# Fitting a minibinder to a helical bacterial protein

The target was an unannotated protein from an Actinomycetes bacterium, possibly a single domain of it. Every structure and binding outcome here is an in silico prediction, not a measurement.

Target sequence: MIDDITMMIQAQRDAAWSEVARRLAHEIKNPLTPIQLSAERIKHKLGAKLNKDDTDVLNKAVATIVNQVDAMKGLSGDSSPWKLK

Starting minibinder (92 residues): SDEKEEKLVKKAIKFLKELGKLPGPPIETILRTLIALILVAIVDPEIGEEIAKTAKSTIDRIKKESTSKDEKKFLDKLSKFIKEVLEFLKNQ

Predicted starting complex, target first:
């Protein structure tokens, strides 16, 4: 039953973070496709120079940015030139 | 050039590893996204300065509103790192 209070606290934090994310998405909206392409380039450029643990961390960060960038596009609007490939 | 870029990427990865020790999934997700954006900024100077400036402004706001001493310390270190990234980008 404590789960209901926890979910309410998380909902308020999610709302505050949604405002930050919306603002961020608006400010970086135009370069989102270049961001995705550059993230893939990081993996290829640095993969051999990083140990396995650092490479796994890098790969997770790249996956995160791809997913979060798509969510940010939704917060700022869905009509973006780089969205159509 | 590539050596400096690699050093900055490794520092960003270190921040990603330390991020998991901060409380709460919502702030962790936003901070992970911001650090990943900084990674992009390091490797793509043509769009990187705008991204890094935005990330720094966002981090500084989060730091100002934070009530956690550990969180503020992490964000302060991250903000200083982004300043280092911005200096790298201005020399590109």
């Amino acid at each position: 039953m404590i789960d209901d209070i926890t979910m309410m606290i998380q909902a308020q934090r999610d709302a505050a973070w949604s405002e930050v994310a919306r603002r961020l998405a608006h400010e970086i909206k135009n370069p989102l496709t270049p961001i995705q392409l550059s993230a893939e380039r990081i993996k290829h450029k640095l993969g051999a120079k990083l140990n396995k643990d650092d490479t796994d961390v890098l790969n997770k960060a790249v996956a995160t940015i791809v997913n979060q960038v798509d969510a940010m596009k939704g917060l700022s609007g869905d009509s973006s030139p780089w969205k159509l490939k | 050039s590539d050596e400096k870029e690699e050093k900055l990427v490794k520092k960003a990865i270190k921040f990603l590893k330390e991020l998991g020790k901060l409380p709460g999934p919502p702030i962790e997700t936003i901070l992970r996204t911001l650090i990943a954006l900084i990674l992009v900024a390091i490797v793509d100077p043509e769009i990187g300065e705008e991204i890094a400036k935005t990330a720094k402004s966002t981090i500084d706001r989060i730091k100002k509103e934070s009530t956690s001493k550990d969180e503020k310390k992490f964000l302060d270190k991250l903000s200083k790192f982004i300043k280092e990234v911005l200096e790298f980008l201005k020399n590109q």

The site was mostly helical. It ran from the target's Trp17 along a hydrophobic stretch including Leu24, Ile35, Leu46, Val57 and Ile65, with polar residues such as Glu27, Ser38, Lys45 and Asp54 alongside. Each round made substitutions in the binder and compared the result with the incumbent, the best design so far.

## Round 1: L39A, D44K

The binder's Leu39, in helix 2, lay against target Leu58, and its loop residue Asp44 hydrogen-bonded to target Ser38. L39A and D44K were predicted to impair binding severely. No reliable pose emerged, so the cause was uncertain: alanine removed hydrophobic bulk, and lysine may have been repelled by the target's nearby Arg41.

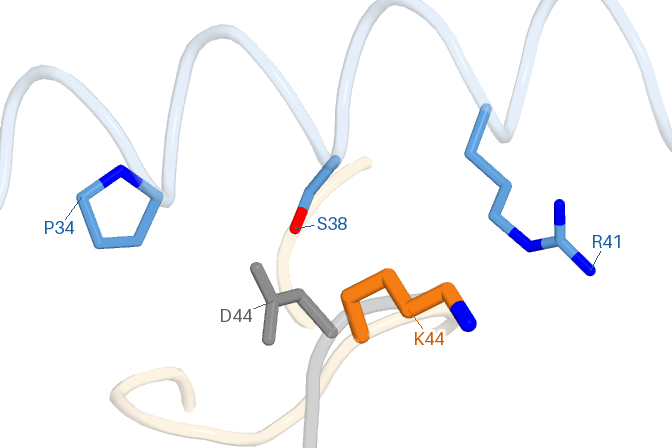
D44K near target Pro34, Ser38 and Arg41, with the old side chain gray, the new one orange and target residues blue. Here and below, any dashes link polar atoms that lie close in one sampled model; some don't hold up in repeat predictions, and the text doesn't count them.

## Round 2: L37F, D44T, T58S

L37F enlarged a leucine nestled against target Leu24, Ile35 and Ile65. D44T replaced the partner of target Ser38, and T58S trimmed a threonine grazing target Val20 and Leu24. The modelled interaction got weaker. Yet Phe37 also reached target Ile28 and Val69, Thr44 kept the hydrogen bond, and Ser58 met Val20. These contacts did not explain the decline.

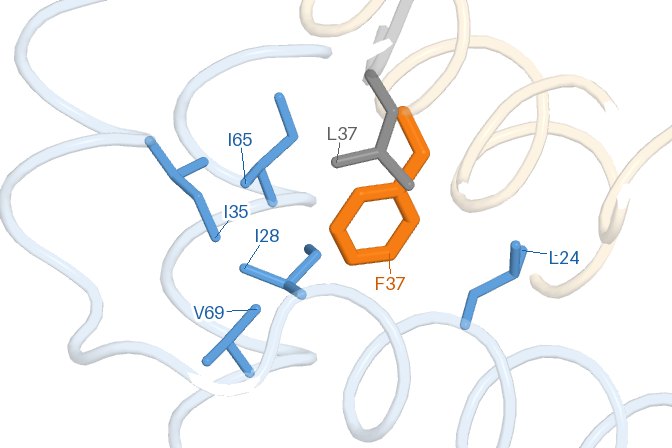
L37F among target Leu24, Ile28, Ile35, Ile65 and Val69.

## Round 3: E6D, L16T

In helix 1, Glu6 rested on target Leu46 and Lys49, and Leu16 on target Val57 and Ala61. With E6D and L16T, the design was expected to be a weaker binder. The pose shifted, and although Asp6 formed salt bridges with target Lys45 and Lys49, Thr16 had no lasting contact. The new charge pairs perhaps could not repay the lost packing.

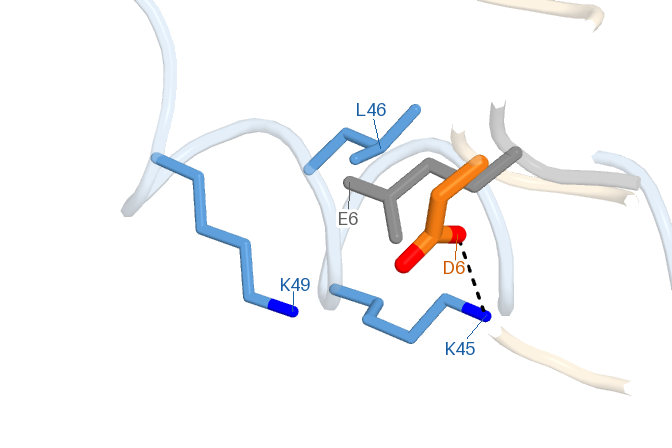
E6D beside target Lys45, Leu46 and Lys49, with the old binder laid onto the new pose.

## Round 4: T33I, L39I, R61M

T33I, L39I and R61M replaced residues touching target Gln68, Leu58 and the like-charged Arg23, respectively. Predicted binding was essentially unchanged. Ile33 added target Thr64, Ile39 added target Ile42, and Met61 moved to target Val20, while the binder's Leu37 left target Leu24. Gains and losses may have cancelled.

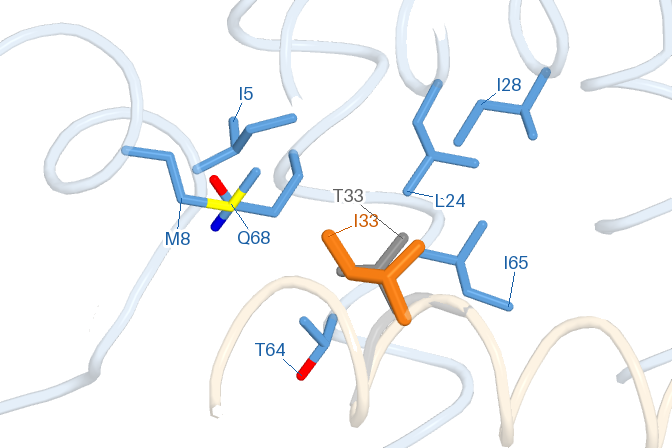
T33I near target Leu24, Thr64, Ile65 and Gln68.

## Round 5: A36R, E50K, T54R

Ala36 sat against target Ala61 and Ile65. In helix 3, Glu50 brushed target Glu27 and Thr54 leaned on it. A36R, E50K and T54R were expected to hurt binding. Lys50 hydrogen-bonded to Glu27's backbone, and Arg54 formed a salt bridge with Glu27 but approached the target's positive Arg23. Arg36 added target Thr64 and may have crowded its neighbours, since the binder's Leu16 lost Ala61.

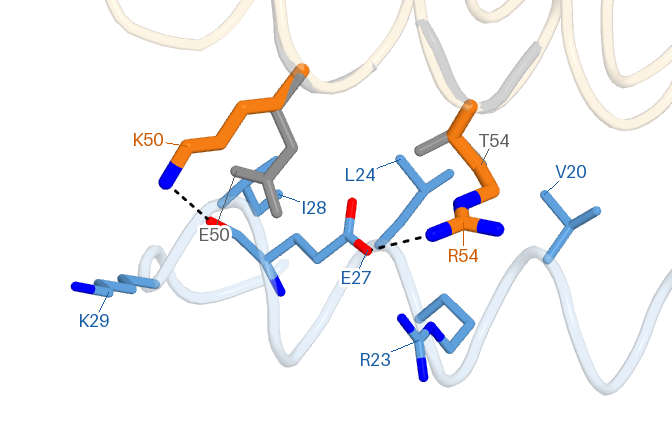
T54R and E50K near target Arg23, Leu24, Glu27 and Ile28, with the old binder laid onto the new pose.

## Round 6: I27G, V40E

Both positions lay in helix 2, Ile27 against target Trp17 and Val40 against target Ile35 and Ala39. After I27G and V40E, the modelled interaction became far weaker. The complex had no dependable arrangement to inspect. Glycine can destabilize a helix, and burying glutamate among hydrophobic groups is costly, so either could have been responsible.

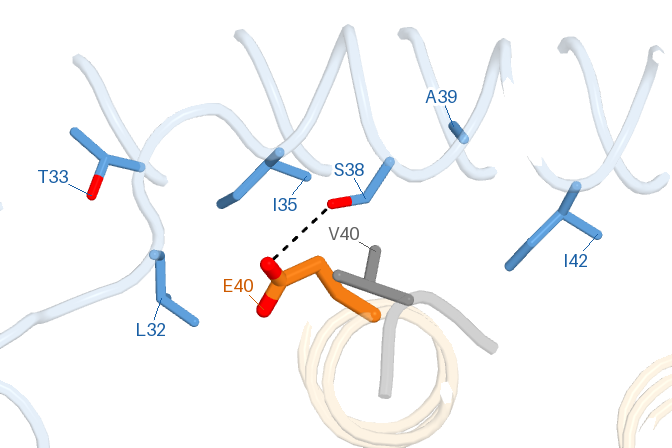
V40E near target Ile35, Ser38, Ala39 and Ile42.

## Round 7: P26K, E65V, S66P

P26K in helix 2, with E65V and S66P in a loop, changed residues that had no stable hold on the target. The combination was predicted to improve binding and became the incumbent. Lys26 formed a salt bridge with target Asp14 and touched Leu84, Val65 covered target Ala16 and Trp17, and Pro66 made a backbone hydrogen bond to target Arg13. Elsewhere, the binder's Asp44 paired with target Arg41. Extending the interface around Trp17 probably contributed, though no substitution was tested alone.

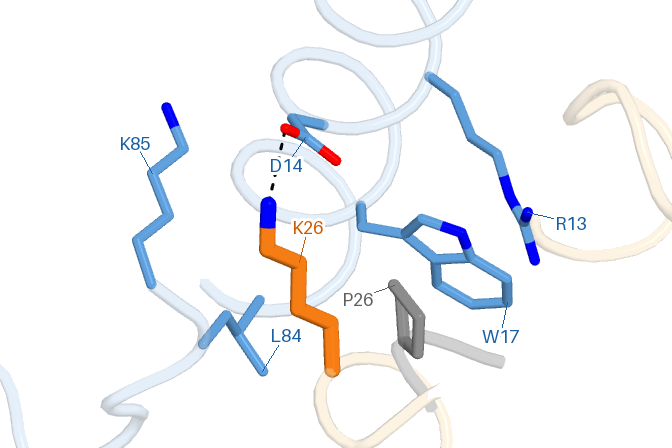
P26K near target Arg13, Asp14, Trp17 and Leu84.

## Round 8: L37D, E50K, P66L

Leu37 now contacted target Ile35 and Ile65, Glu50 skimmed target Pro31, and Pro66 held its backbone bond to target Arg13. L37D, E50K and P66L gave what was expected to be a much weaker binder. Asp37 touched only target Ile28, Lys50 made no steady contact, and Leu66 traded Arg13 for target Trp17. A carboxylate in the hydrophobic centre was the likeliest culprit.

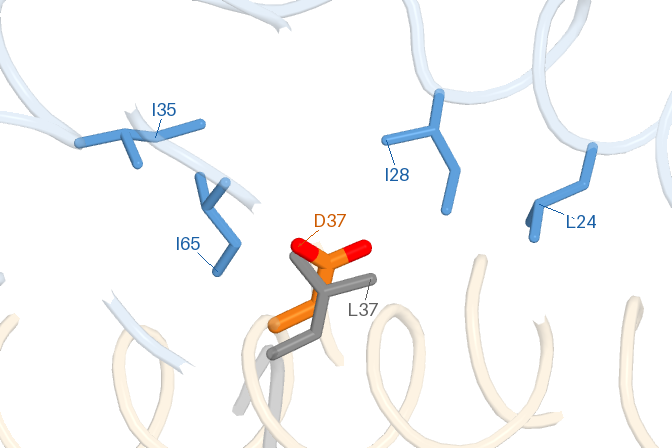
L37D among target Leu24, Ile28, Ile35 and Ile65.

## Round 9: I27A, E50Q

I27A shortened the side chain on target Trp17, while E50Q neutralized the one skimming target Pro31. The modelled interaction got stronger, and both were carried forward. Ala27 still touched Trp17, now joined by the binder's Leu31, whereas Gln50 remained marginal. Alanine may have let the helix settle closer while, unlike glycine, keeping it stable, although glutamine's share could not be separated.

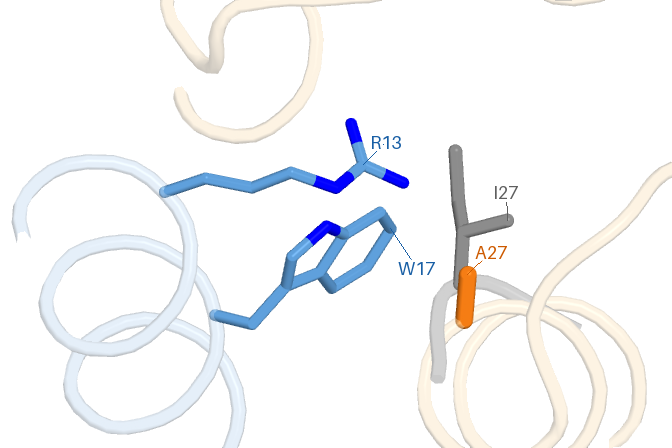
I27A beside target Arg13 and Trp17.

## Round 10: I13V, L16A

In helix 1, Ile13 contacted target Leu50, Asp54 and Val57, and Leu16 covered target Val57 and Ala61. Shrinking them through I13V and L16A was predicted to impair binding. Val13 no longer reached Leu50, and Ala16 only grazed Val57. As in round 3, this surface seemed to need longer hydrophobic side chains.

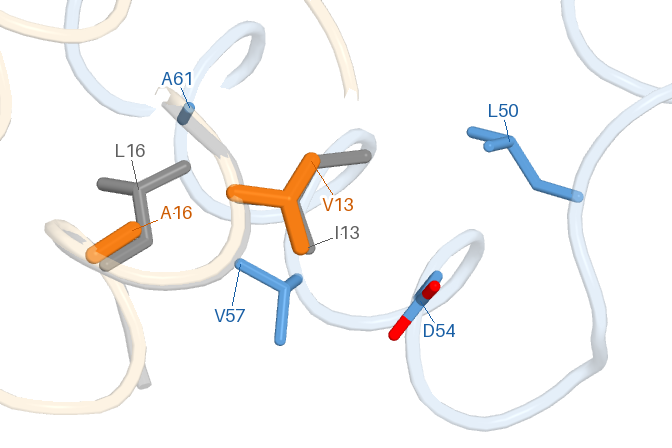
I13V and L16A facing target Leu50, Asp54, Val57 and Ala61.

## Round 11: K10M, I62W

K10M replaced a lysine lying on target Leu50, and I62W an isoleucine on target Trp17 and Val20. The pair was expected to hurt binding. Both new residues kept those partners, but the binder's Leu39 lost target Leu58 and its Val40 lost target Ala39. The bulky tryptophan may have nudged the binder out of place.

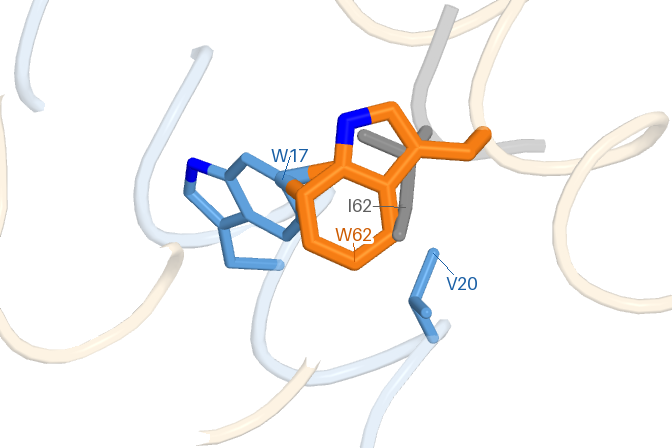
I62W against target Trp17 and Val20.

## Round 12: I13L, E28R, I47A

Ile13 touched target Leu50, Asp54 and Val57, Glu28 had no regular partner, and the loop residue Ile47 lay on target Pro34 and Ile35. With I13L, E28R and I47A, the modelled interaction weakened. Leu13 exchanged Leu50 for target Leu58, while neither Arg28 nor Ala47 engaged the target. Lost hydrophobic cover at either 13 or 47 could account for this.

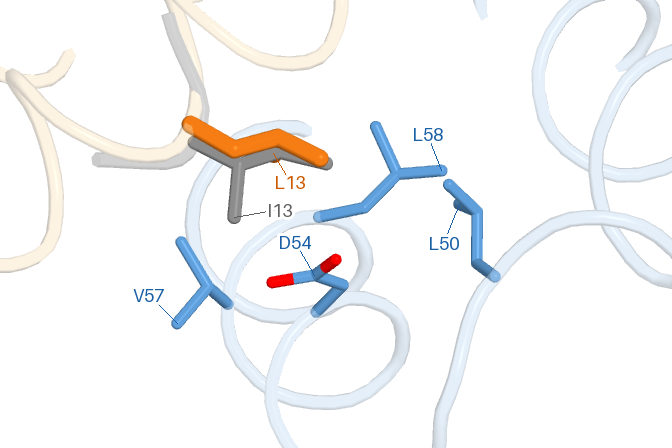
I13L near target Leu50, Asp54, Val57 and Leu58.

## Round 13: E5H, K17E

Glu5 formed a salt bridge with target Lys45, and Lys17 paired with target Asp53 and Asp54 while resting on Val57. E5H and K17E were predicted to impair binding. His5 lost contact, and Glu17 placed a negative charge beside Asp54. Helix 1 had apparently benefited from matching the target's charges.

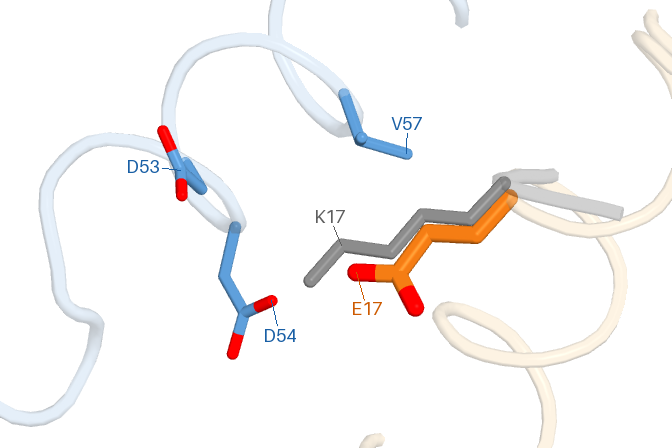
K17E near target Asp53, Asp54 and Val57.

## Round 14: K17H, L37E

K17H again replaced the lysine paired with target Asp53 and Asp54, and L37E the leucine on target Ile28, Ile35 and Ile65. This variant was expected to be a weaker binder. His17 hydrogen-bonded to Asp54 but formed no salt bridge. Glu37 kept only Ile28 and approached the target's negative Glu27. As with aspartate earlier, an acid seemed ill suited to this position.

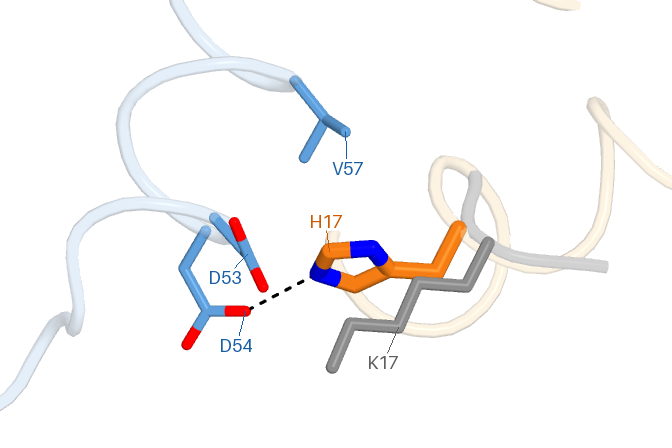
K17H near target Asp53, Asp54 and Val57.

## Round 15: V40I, T54I

Val40 touched target Ala39, and Thr54 target Glu27. V40I and T54I were expected to help binding, making this design the incumbent. Ile40 spread over target Ser38, Ala39 and Ile42, and Ile54 added target Ile28. The binder's Asp44 also regained a salt bridge to target Arg41 that had lapsed in round 9. Modest hydrophobic growth plausibly filled spare room where charged replacements had accompanied predicted losses.

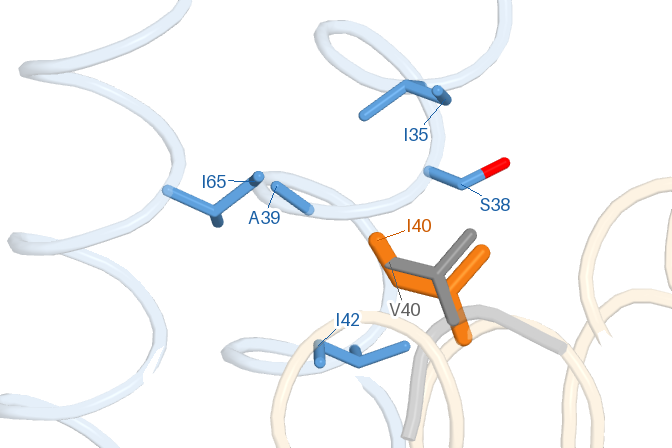
V40I among target Ile35, Ser38, Ala39, Ile42 and Ile65.

## Round 16: S57N, T58A

In helix 3, Ser57 hydrogen-bonded to target Glu27 and Thr58 sat on target Leu24. S57N and T58A left the modelled interaction about as strong as before, so the incumbent stayed. Both new residues made only glancing contact, suggesting that the originals contributed little or that the binder's Leu34, now touching Leu24, compensated.

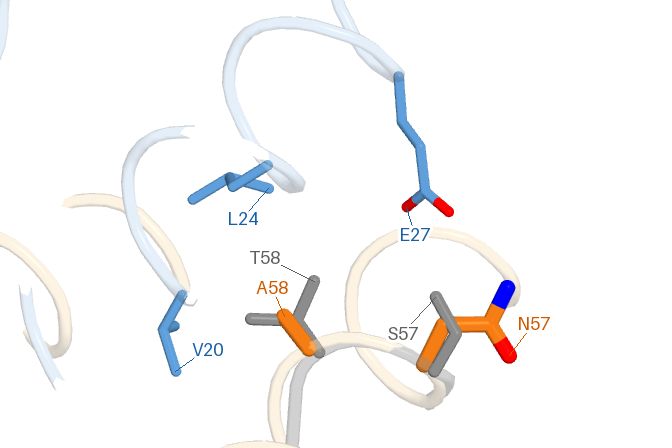
T58A and S57N near target Val20, Leu24 and Glu27.

## The resulting design

The best design came from round 15 and carried P26K, I27A, V40I, E50Q, T54I, E65V and S66P. Its interface was modelled with confidence, and it was predicted to bind far better than the starting design.

Final sequence: SDEKEEKLVKKAIKFLKELGKLPGPKAETILRTLIALILIAIVDPEIGEQIAKIAKSTIDRIKKVPTSKDEKKFLDKLSKFIKEVLEFLKNQ

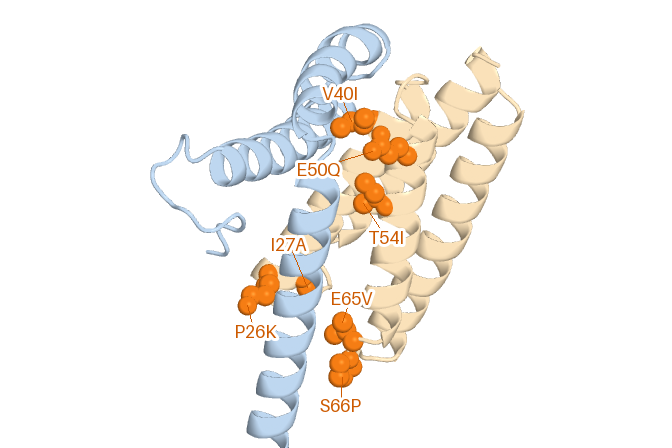
The whole final complex, with the target pale blue, the binder pale orange and side chains that differ from the start as orange spheres.

## What this target wants from a binder

The predictions favored a core of medium-sized aliphatic side chains: binder Leu37 against target Ile28, Ile35 and Ile65, Ile40 against Ala39 and Ile42, Ile47 on Pro34, and Ile54 on Ile28. In helix 1, they favored Ile13 and Leu16 over the target's Val57 patch. Around target Trp17, they preferred a cluster of binder residues, including Lys26, a small Ala27, Ile62 and Val65, with Pro66 reaching target Arg13.

At the edges, the favored charges were complementary: binder Glu5 for target Lys45, Lys17 for target Asp54, and Asp44 for target Arg41 and Ser38.

Because substitutions always came in groups, these preferences remained inferences. The predictions argued against acids at binder positions 17, 37 and 40, shorter side chains at 13, 16 and 47, and bulky replacements at 36, 37 and 62. Extra contacts or salt bridges did not by themselves ensure stronger predicted binding.